A nanobody against a maleate isomerase family protein

The surface in question is a patch of helices, loops and strand edges on a maleate cis-trans isomerase family protein from Burkholderiaceae. Every structure and every change in binding described here is a computed prediction, never a measurement.

The target sequence: MEYSYIEGFPEMRYQAYKRLGVLVPATNTTVEADFQRNLVPGVSIHSARLTIADGELSSATLDGMNSVLTNAVRDLAAAHVDAIAYGCTSGSFYKGPGWDEAVMKLIREIAGVPAVATSPSVVSALRASGAKRLCVVTPYPTDLNARLRMYLENAGFEVAVILGDQRSAARGHRAVNDQDPAEIAAFAIRNWTGDADALFCSCTAWRAMDAIPEIRAATGKPVITSNQATIWASMRLLAPSAAA

The starting nanobody: QVQLQESGGGTVQPGGSLKLSCSAAPEKYIAMLGAGWFRQAPGQEREFVAGIELSGGSTYYADSVKGRFTISRDNAMNAVYLQMNSVKAEDTAVYYCAAEFLVLLSRSQEAYLYWGQGTQVTVSS

Predicted starting complex, target first:
């Protein structure tokens, strides 16, 4: 291999690349893998994990996760990251309008760097794709899906369908992390309505990015996932300015 | 850092043809998830011209250029081209190459992370 410890430790100036801090729910094993495989050159990721109780997602478990947010952001700030991504969809939408901005504002205040969060990143990616009428699939229980519907409708989208995959919705975080992308694709395709103009696969723990090619081949429409949108928004924060 | 560079601009007579090229450094990123051409005439906003996605090679065109322009890429995936045929005066603009990252099937400039400096195309008799 061309990479070795001696060869793989180049004398790079820190100005030659950017560091992205990523806040990851402690039980989530998908965000870091998806980010690592999809970074533009010259970007590295550095994660801080947010302790979360295992089991079915709820407002209470998300409140618990967000109670350690300040300390996790401080850990990332100590690494001198250039931007921070909050890598949880439900953690950024569950409290209703304005919560997503409150999360990003807190991150910016503590760390002094730009921040993105998954839910507003999804809104931006859906808008960039031209979407107005959505099919939405999730691994969430019904109550969390209802909150997601309201979040998307408040952002100006029509939600034609939103469905949780019951094979993972009640089984705890490991089942969501472990769900086969082929099963995610099949669930999305089965629930696709032909009059929608995009499909959104929600949840940063779901291995939905690997499902994108199969879903898009079947629907012919844009497919947006939580991790895809978060990575896209993060790289936009770190990208050089466009030529004037 | 990904750098895009356009070439092939210049002056062409109405009804003529011109081929624009776009390359990237490092070359492996020219068509990451998709590439596109945009153009901007004086006093106008930048508008989508054509796009091509990495998987499947699907192409998209603005209505104003459909049937006259063709976007393509070579097999080595190190260049993207815009073949401009039957050009009209209204095709006069600065043409920008752009690379899309992770968001596909988009005609919106917001989906494109990397941009070239632009190359002038002037259609004049």
């Amino acid at each position: 291999m061309e990479y070795s410890y001696i060869e793989g430790f180049p004398e790079m100036r820190y100005q030659a690349y950017k560091r992205l801090g990523v806040l990851v729910p402690a039980t989530n094993t998908t965000v870091e893998a998806d980010f690592q495989r999809n970074l533009v050159p010259g970007v590295s990721i550095h994660s801080a994990r947010l302790t979360i109780a295992d089991g079915e997602l709820s407002s209470a478990t998300l409140d618990g996760m967000n109670s350690v947010l300040t300390n996790a952001v401080r850990d990332l700030a100590a690494a001198h990251v250039d931007a921070i991504a909050y890598g949880c969809t439900s953690g950024s939408f569950y409290k209703g309008p304005g919560w997503d901005e409150a999360v990003m504002k807190l991150i910016r205040e503590i760390a002094g760097v730009p921040a993105v969060a998954t839910s507003p990143s999804v809104v931006s990616a859906l808008r960039a794709s031209g979407a107005k009428r959505l099919c939405v699939v999730t691994p969430y229980p019904t109550d969390l899906n209802a909150r997601l519907r309201m979040y998307l409708e408040n952002a100006g989208f029509e939600v034609a369908v939103i469905l949780g995959d019951q094979r993972s919705a009640a089984r705890g975080h490991r089942a969501v992390n472990d769900q086969d992308p082929a099963e995610i694709a099949a669930f999305a395709i089965r629930n696709w309505t032909g009059d929608a103009d995009a499909l959104f696969c929600s949840c940063t723990a779901w291995r939905a990015m690997d499902a994108i090619p199969e879903i898009r081949a079947a629907t012919g429409k844009p497919v947006i996932t939580s991790n895809q949108a978060t990575i896209w928004a993060s790289m936009r924060l770190l990208a050089p300015s466009a030529a004037a | 850092q990904v750098q895009l560079q356009e070439s092939g601009g210049g002056t062409v007579q109405p009804g003529g043809s011109l081929k624009l090229s776009c390359s990237a450094a490092p070359e492996k990123y020219i068509a990451m998830l998709g590439a596109g051409w945009f153009r901007q005439a004086p006093g106008q906003e930048r508008e989508f011209v054509a796009g091509i996605e990495l998987s499947g090679g699907s192409t998209y065109y603005a209505d104003s250029v459909k049937g006259r322009f063709t976007i393509s890429r070579d097999n080595a995936m190190n260049a993207v081209y815009l073949q401009m045929n039957s050009v009209k005066a209204e095709d006069t603009a600065v043409y920008y190459c752009a690379a899309e990252f992770l968001v596909l099937l988009s005609r919106s400039q917001e989906a494109y992370l990397y941009w070239g400096q632009g190359t002038q195309v002037t259609v004049s008799s």

Numbering is sequential along each chain, without an antibody scheme. Each candidate is compared with the template, the best design so far. Replacements are always in the binder, and lie in its CDR3 loop unless noted.

The starting design has no reliable pose, so we cannot say what its residues touch. Do Leu102Gly, Leu104Glu and Tyr114Leu together weaken or strengthen the predicted grip? They weaken it. No pose settles, leaving no contacts to explain why.

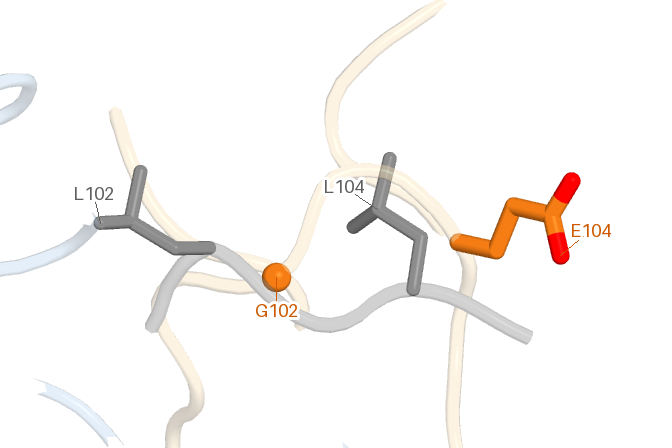
Leu102Gly and Leu104Glu, with old side chains gray, new ones orange, and no target residues (blue in other close-ups) near enough to draw. These views use one predicted model apiece and draw its polar contacts as dashes; the text follows the consensus of the predictions, so the two can differ.

From the same start, do Leu104Trp and Tyr114Asp make the binder less sticky in the model? Yes, less sticky. The pose remains uncertain, and neither replacement can be singled out.

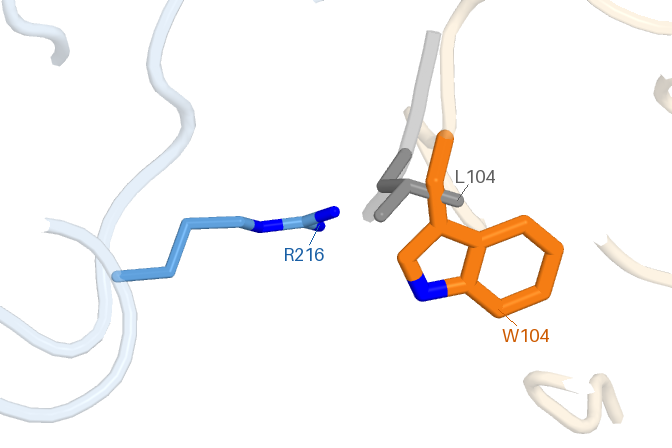
Leu104Trp beside target Arg216.

Still without known contacts, does the variant with Val103Ile and Leu113Val lose predicted affinity? No, it gains a great deal and becomes the template. A pose emerges, with Ile103 against target Ala125, Ile224 and Trp232, and Val113 against Met235 and Arg236. Both plausibly fit this largely nonpolar surface, but the credit belongs to the pair.

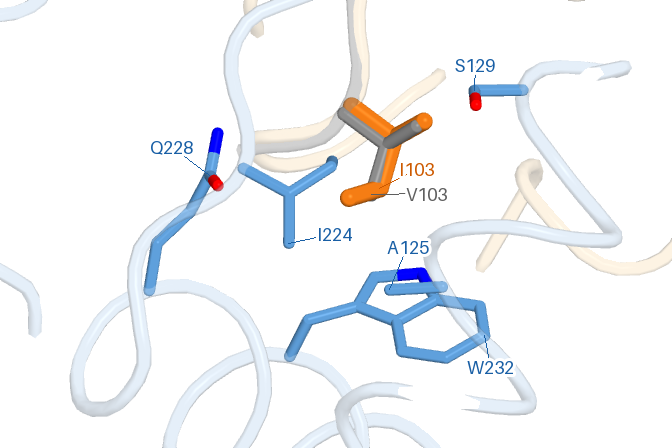
Val103Ile among target Ala125, Ile224 and Trp232.

Binder Leu102 now lies against target Met209, Gln228, Ile231 and Trp232, its backbone hydrogen-bonded to Gln228. What consequence does Leu102Ala have? Predicted binding becomes far weaker, and the pose dissolves. A methyl group is probably too small to fill this hydrophobic site.

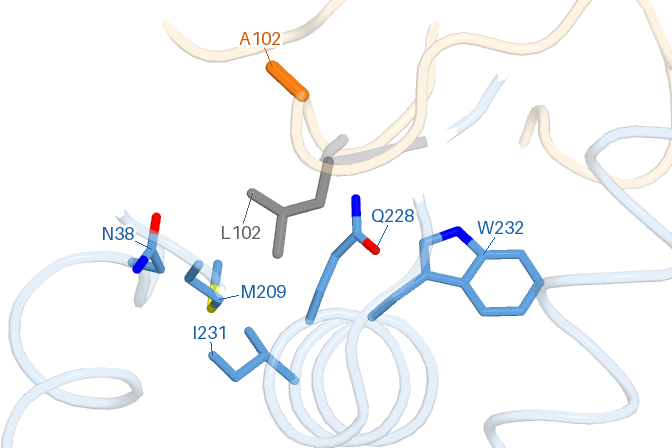
Leu102Ala among target Met209, Gln228, Ile231 and Trp232.

Binder Ile103 meets target Ala125, Ile224 and Trp232, Tyr112 grazes Arg236, and Tyr114 rests on Val40 and Ala239. Are Ile103Leu, Tyr112Thr and Tyr114Leu together harmful or helpful? Very harmful to the modelled complex, which loses its defined pose. Removing two aromatic rings may matter, but this candidate cannot separate the causes.

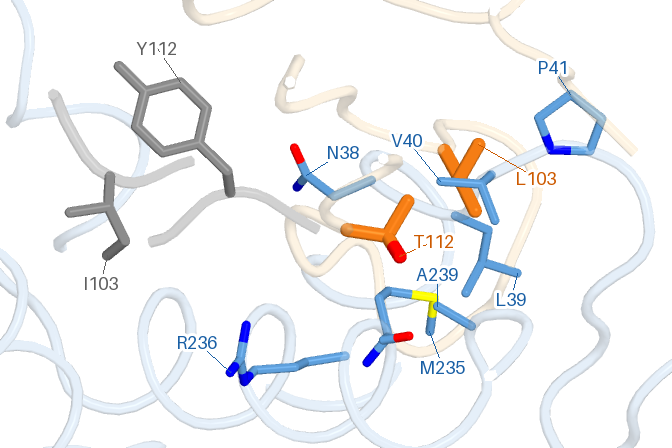
Ile103Leu and Tyr112Thr, laid onto the template's pose, with target Val40, Met235, Arg236 and Ala239.

Binder Glu100 has no lasting contact with the target. Does Glu100Ile weaken or strengthen the predicted grip? It strengthens it, giving a new template. Ile100 makes no lasting contact either, so the effect may come through loop shape or the removal of a charge. Elsewhere, binder Gln1 gains a hydrogen bond to the backbone of target Leu238, Leu102 trades Met209 for Asn38, and Ser108 eases off Ala128.

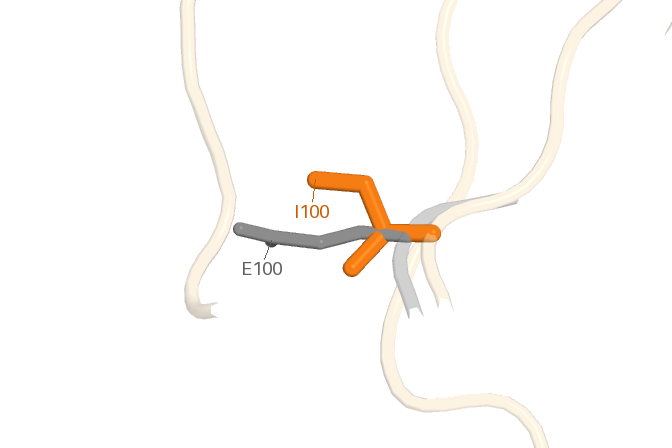
Glu100Ile, with no target residue near enough to draw.

Binder Leu102 now touches target Asn38, Ile231 and Trp232, keeping its backbone bond to Gln228. In this setting, does Leu102Ala make the binder less sticky? Yes, far less in the prediction, with no dependable pose. The improved template apparently still needs leucine's bulk here.

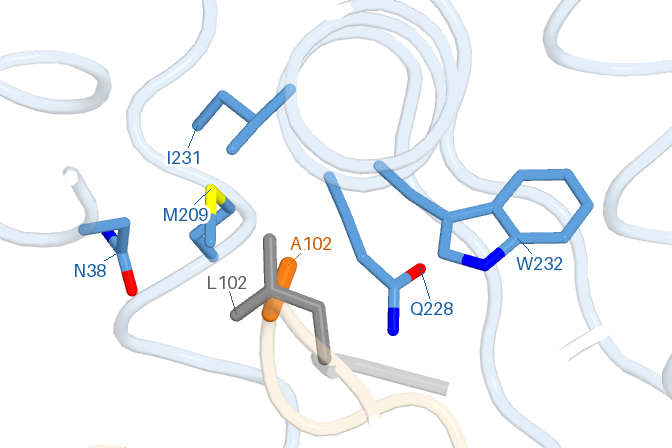
Leu102Ala among target Asn38, Gln228, Ile231 and Trp232.

Binder Ser108 only brushes target Ala128. Does the Ser108Lys variant lose predicted affinity? No, affinity is about the same, and the template stays. Lys108 leans on Ala128 and binder Tyr29 reaches target Pro41, while the salt bridge from binder Glu110 to target Arg236 disappears. These changes may offset one another.

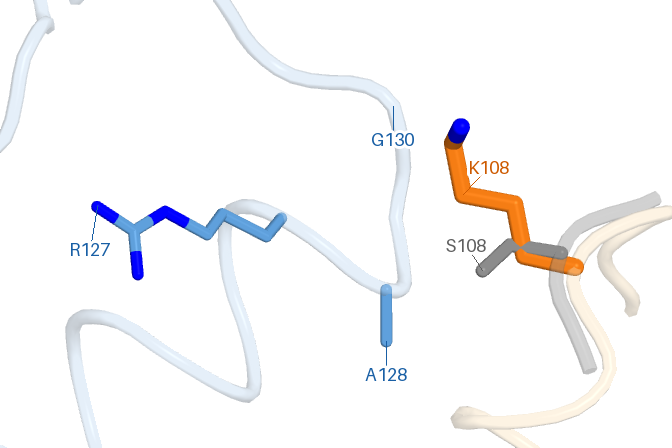
Ser108Lys near target Arg127, Ala128 and Gly130.

Binder Glu110 holds target Arg236 through that salt bridge and a backbone hydrogen bond, and Ala111 bonds through its backbone to Trp232. What consequence do Glu110Val and Ala111Leu have? Computed binding becomes much weaker, with no settled pose. Since the previous candidate tolerates losing the bridge, crowding or disturbed backbone bonds seem likelier causes, though neither replacement is tested alone.

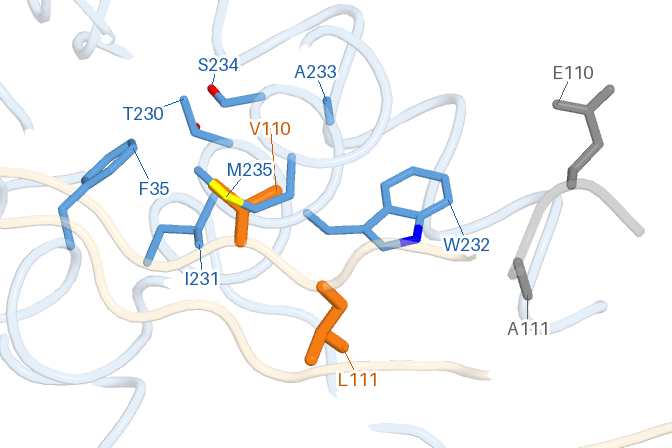
Glu110Val and Ala111Leu, laid onto the template's pose, near target Ile231, Trp232 and Met235.

In this template, binder Ile103 rests on target Trp232. Is Ile103Leu alone harmful or helpful? Neither; it is predicted to be roughly neutral and is not kept. Leu103 touches Trp232 and Ala125, although binder Phe101, Glu110 and Tyr114 lose contacts. Either isomer seems to fit, which points suspicion at the tyrosine replacements in the earlier triple, albeit on a different template.

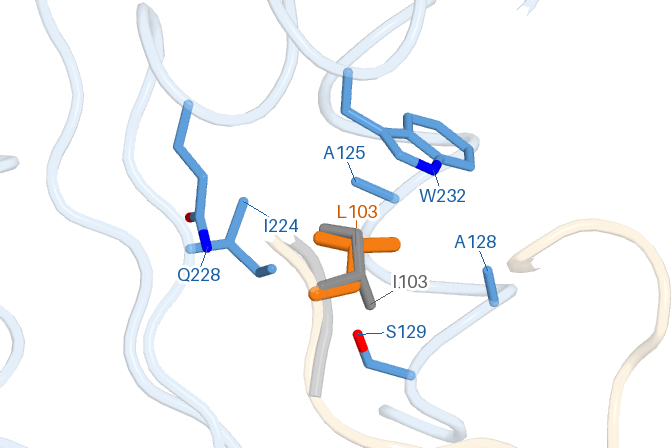
Ile103Leu among target Ala125, Ile224 and Trp232.

Return to binder Leu102, seated against target Asn38, Ile231 and Trp232 and bonded to Gln228. Does Leu102Phe weaken or strengthen the modelled grip? It weakens it greatly. The pose shifts, Phe102 rests on Met209 instead, and the Gln228 bond is gone. A new salt bridge from binder Glu53 to target Arg216 does not compensate. With alanine also disfavored, the site appears to select for size and shape as well as hydrophobicity.

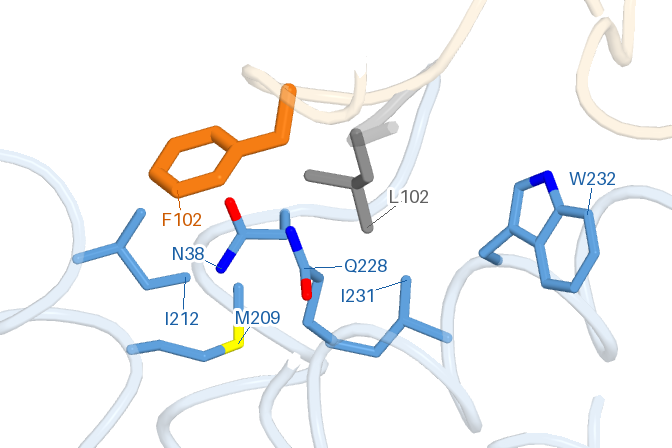
Leu102Phe among target Met209, Gln228, Ile231 and Trp232.

Binder Phe101 covers target Val40, Ile231, Trp232 and Met235, while Ser106 hydrogen-bonds to the backbone of Ala128. With Phe101Tyr and Ser106Arg, does the binder become less sticky? Yes, much less in the model, and its placement becomes uncertain. A hydroxyl on a nonpolar patch could be responsible, as could a long arginine where serine fitted closely.

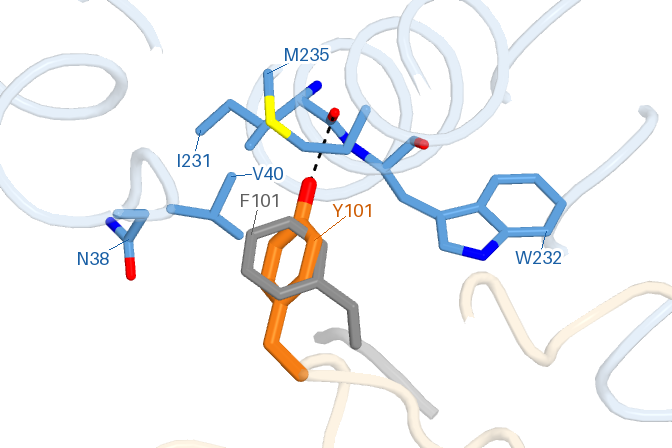
Phe101Tyr among target Val40, Ile231, Trp232 and Met235.

Binder Tyr114 lies across target Val40 and Ala239. Does the Tyr114Ile variant lose predicted affinity? Yes, affinity is lost. Ile114 finds no lasting contact, binder Gln1 loses its hydrogen bonds to target Pro41 and Leu238, and binder Pro26 leaves Pro41. The ring probably both reaches the target and steadies the nearby amino terminus.

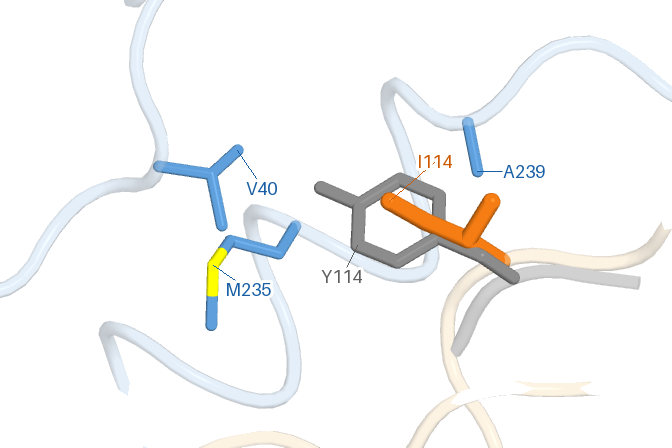
Tyr114Ile near target Val40, Met235 and Ala239.

Binder Leu104 touches target Arg216 and Pro222. What consequence does Leu104Pro have? Predicted binding becomes stronger, and this is the new template. The pose shifts, with Pro104 keeping Pro222, Ile103 reaching Ile224, and Leu102 trading Trp232 for Met209, while the Glu110 salt bridge lapses. Proline restricts the backbone and may hold the loop in a favorable shape.

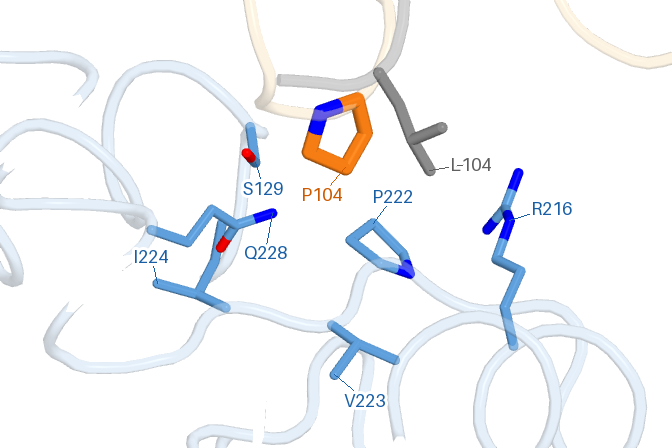
Leu104Pro near target Arg216, Pro222 and Ile224.

Binder Lys28, in CDR1, has no stable contact, Phe101 now covers target Asn38, Val40, Ile231 and Met235, and Ser108 touches Ala128. Are Lys28Ser, Phe101Val and Ser108Asn together harmful or helpful? Helpful in the prediction, so all are carried forward. Ser28 stays clear of the target, Val101 keeps only Val40, and Asn108 sits on Ala128. The pose shifts again, returning Leu102 from Met209 to Trp232. A smaller neighbor might let that leucine settle, but no replacement is isolated.

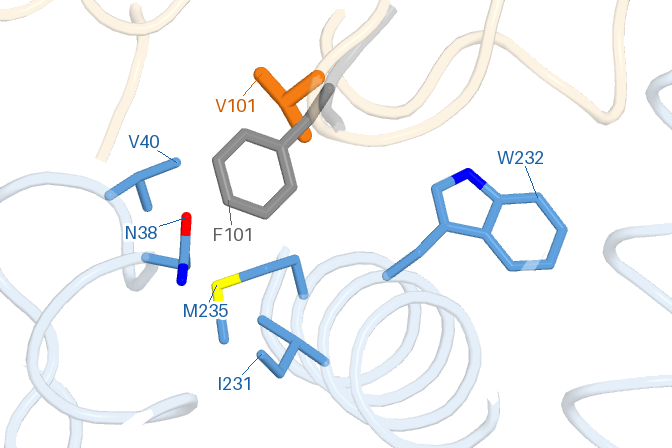
Phe101Val near target Val40, Ile231, Trp232 and Met235.

Binder Ala31, also in CDR1, skims target Val40 and Pro41. Does Ala31Ser weaken or strengthen the predicted grip? Neither, it is essentially unchanged, and the template stands. Ser31 skims the same residues, probably too lightly to matter, and a new hydrogen bond from binder Asn108 to the backbone of target Arg127 brings no clear gain.

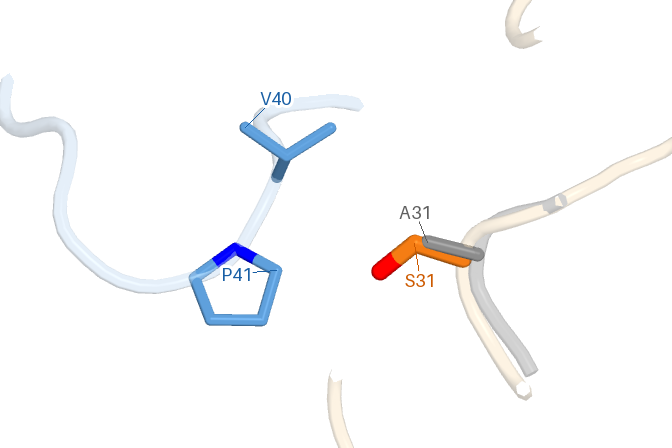
Ala31Ser beside target Val40 and Pro41.

Binder Arg107 holds no persistent contact. Does Arg107Glu make the binder less sticky? No, it is about equally sticky in the model, and is not adopted. Glu107 is likewise unengaged, though binder Val101 slips off target Val40. Tolerance of a charge reversal suggests that this position faces solvent.

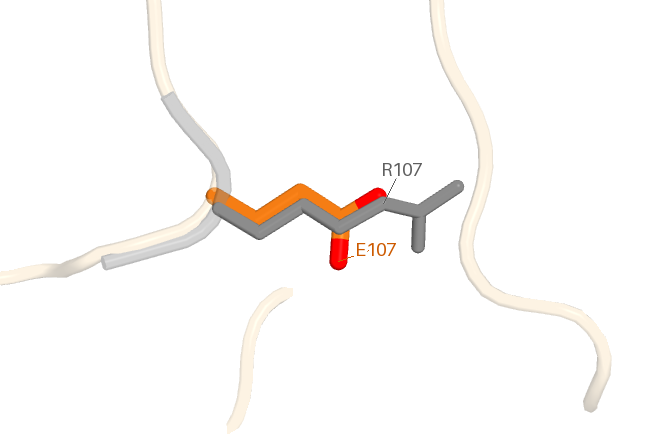
Arg107Glu, with no target residue near enough to draw.

The best design carries Lys28Ser, Glu100Ile, Phe101Val, Val103Ile, Leu104Pro, Ser108Asn and Leu113Val. It is predicted to bind far better than the start, with a confidently modelled interface.

Its sequence: QVQLQESGGGTVQPGGSLKLSCSAAPESYIAMLGAGWFRQAPGQEREFVAGIELSGGSTYYADSVKGRFTISRDNAMNAVYLQMNSVKAEDTAVYYCAAIVLIPLSRNQEAYVYWGQGTQVTVSS

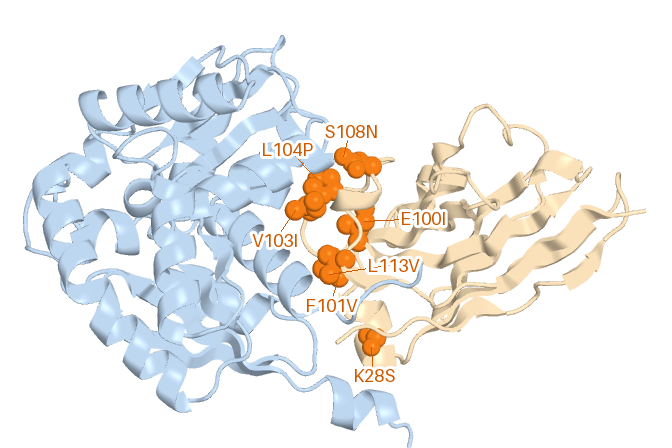
The final complex, with the target pale blue, the binder pale orange, and side chains that differ from the start as orange spheres.

What does this target want from a binder? The predictions favor a CDR3 that lays medium-sized aliphatic side chains around target Ile231 and Trp232. That means leucine at binder position 102, its backbone bonded to Gln228, and isoleucine or leucine at 103. They favor proline at 104 against target Pro222 and tyrosine at 114 against Val40 and Ala239. Valines at 101 and 113 cover target Val40 and Met235 respectively, though each arrives alongside other replacements.

Polar contacts complete the modelled interface. Binder Gln1 bonds to the backbones of target Pro41 and Leu238, Ser106 to that of Ala128, and the Ala111 backbone to Trp232. The salt bridge from binder Glu110 to target Arg236 is present in the best design but appears dispensable.

Binder positions 31, 107 and 108 tolerate the replacements tried, and position 100 does better with isoleucine than glutamate. The predictions argue against alanine or phenylalanine at 102, against giving up the ring at 114, and against the pairs Glu110Val with Ala111Leu and Phe101Tyr with Ser106Arg.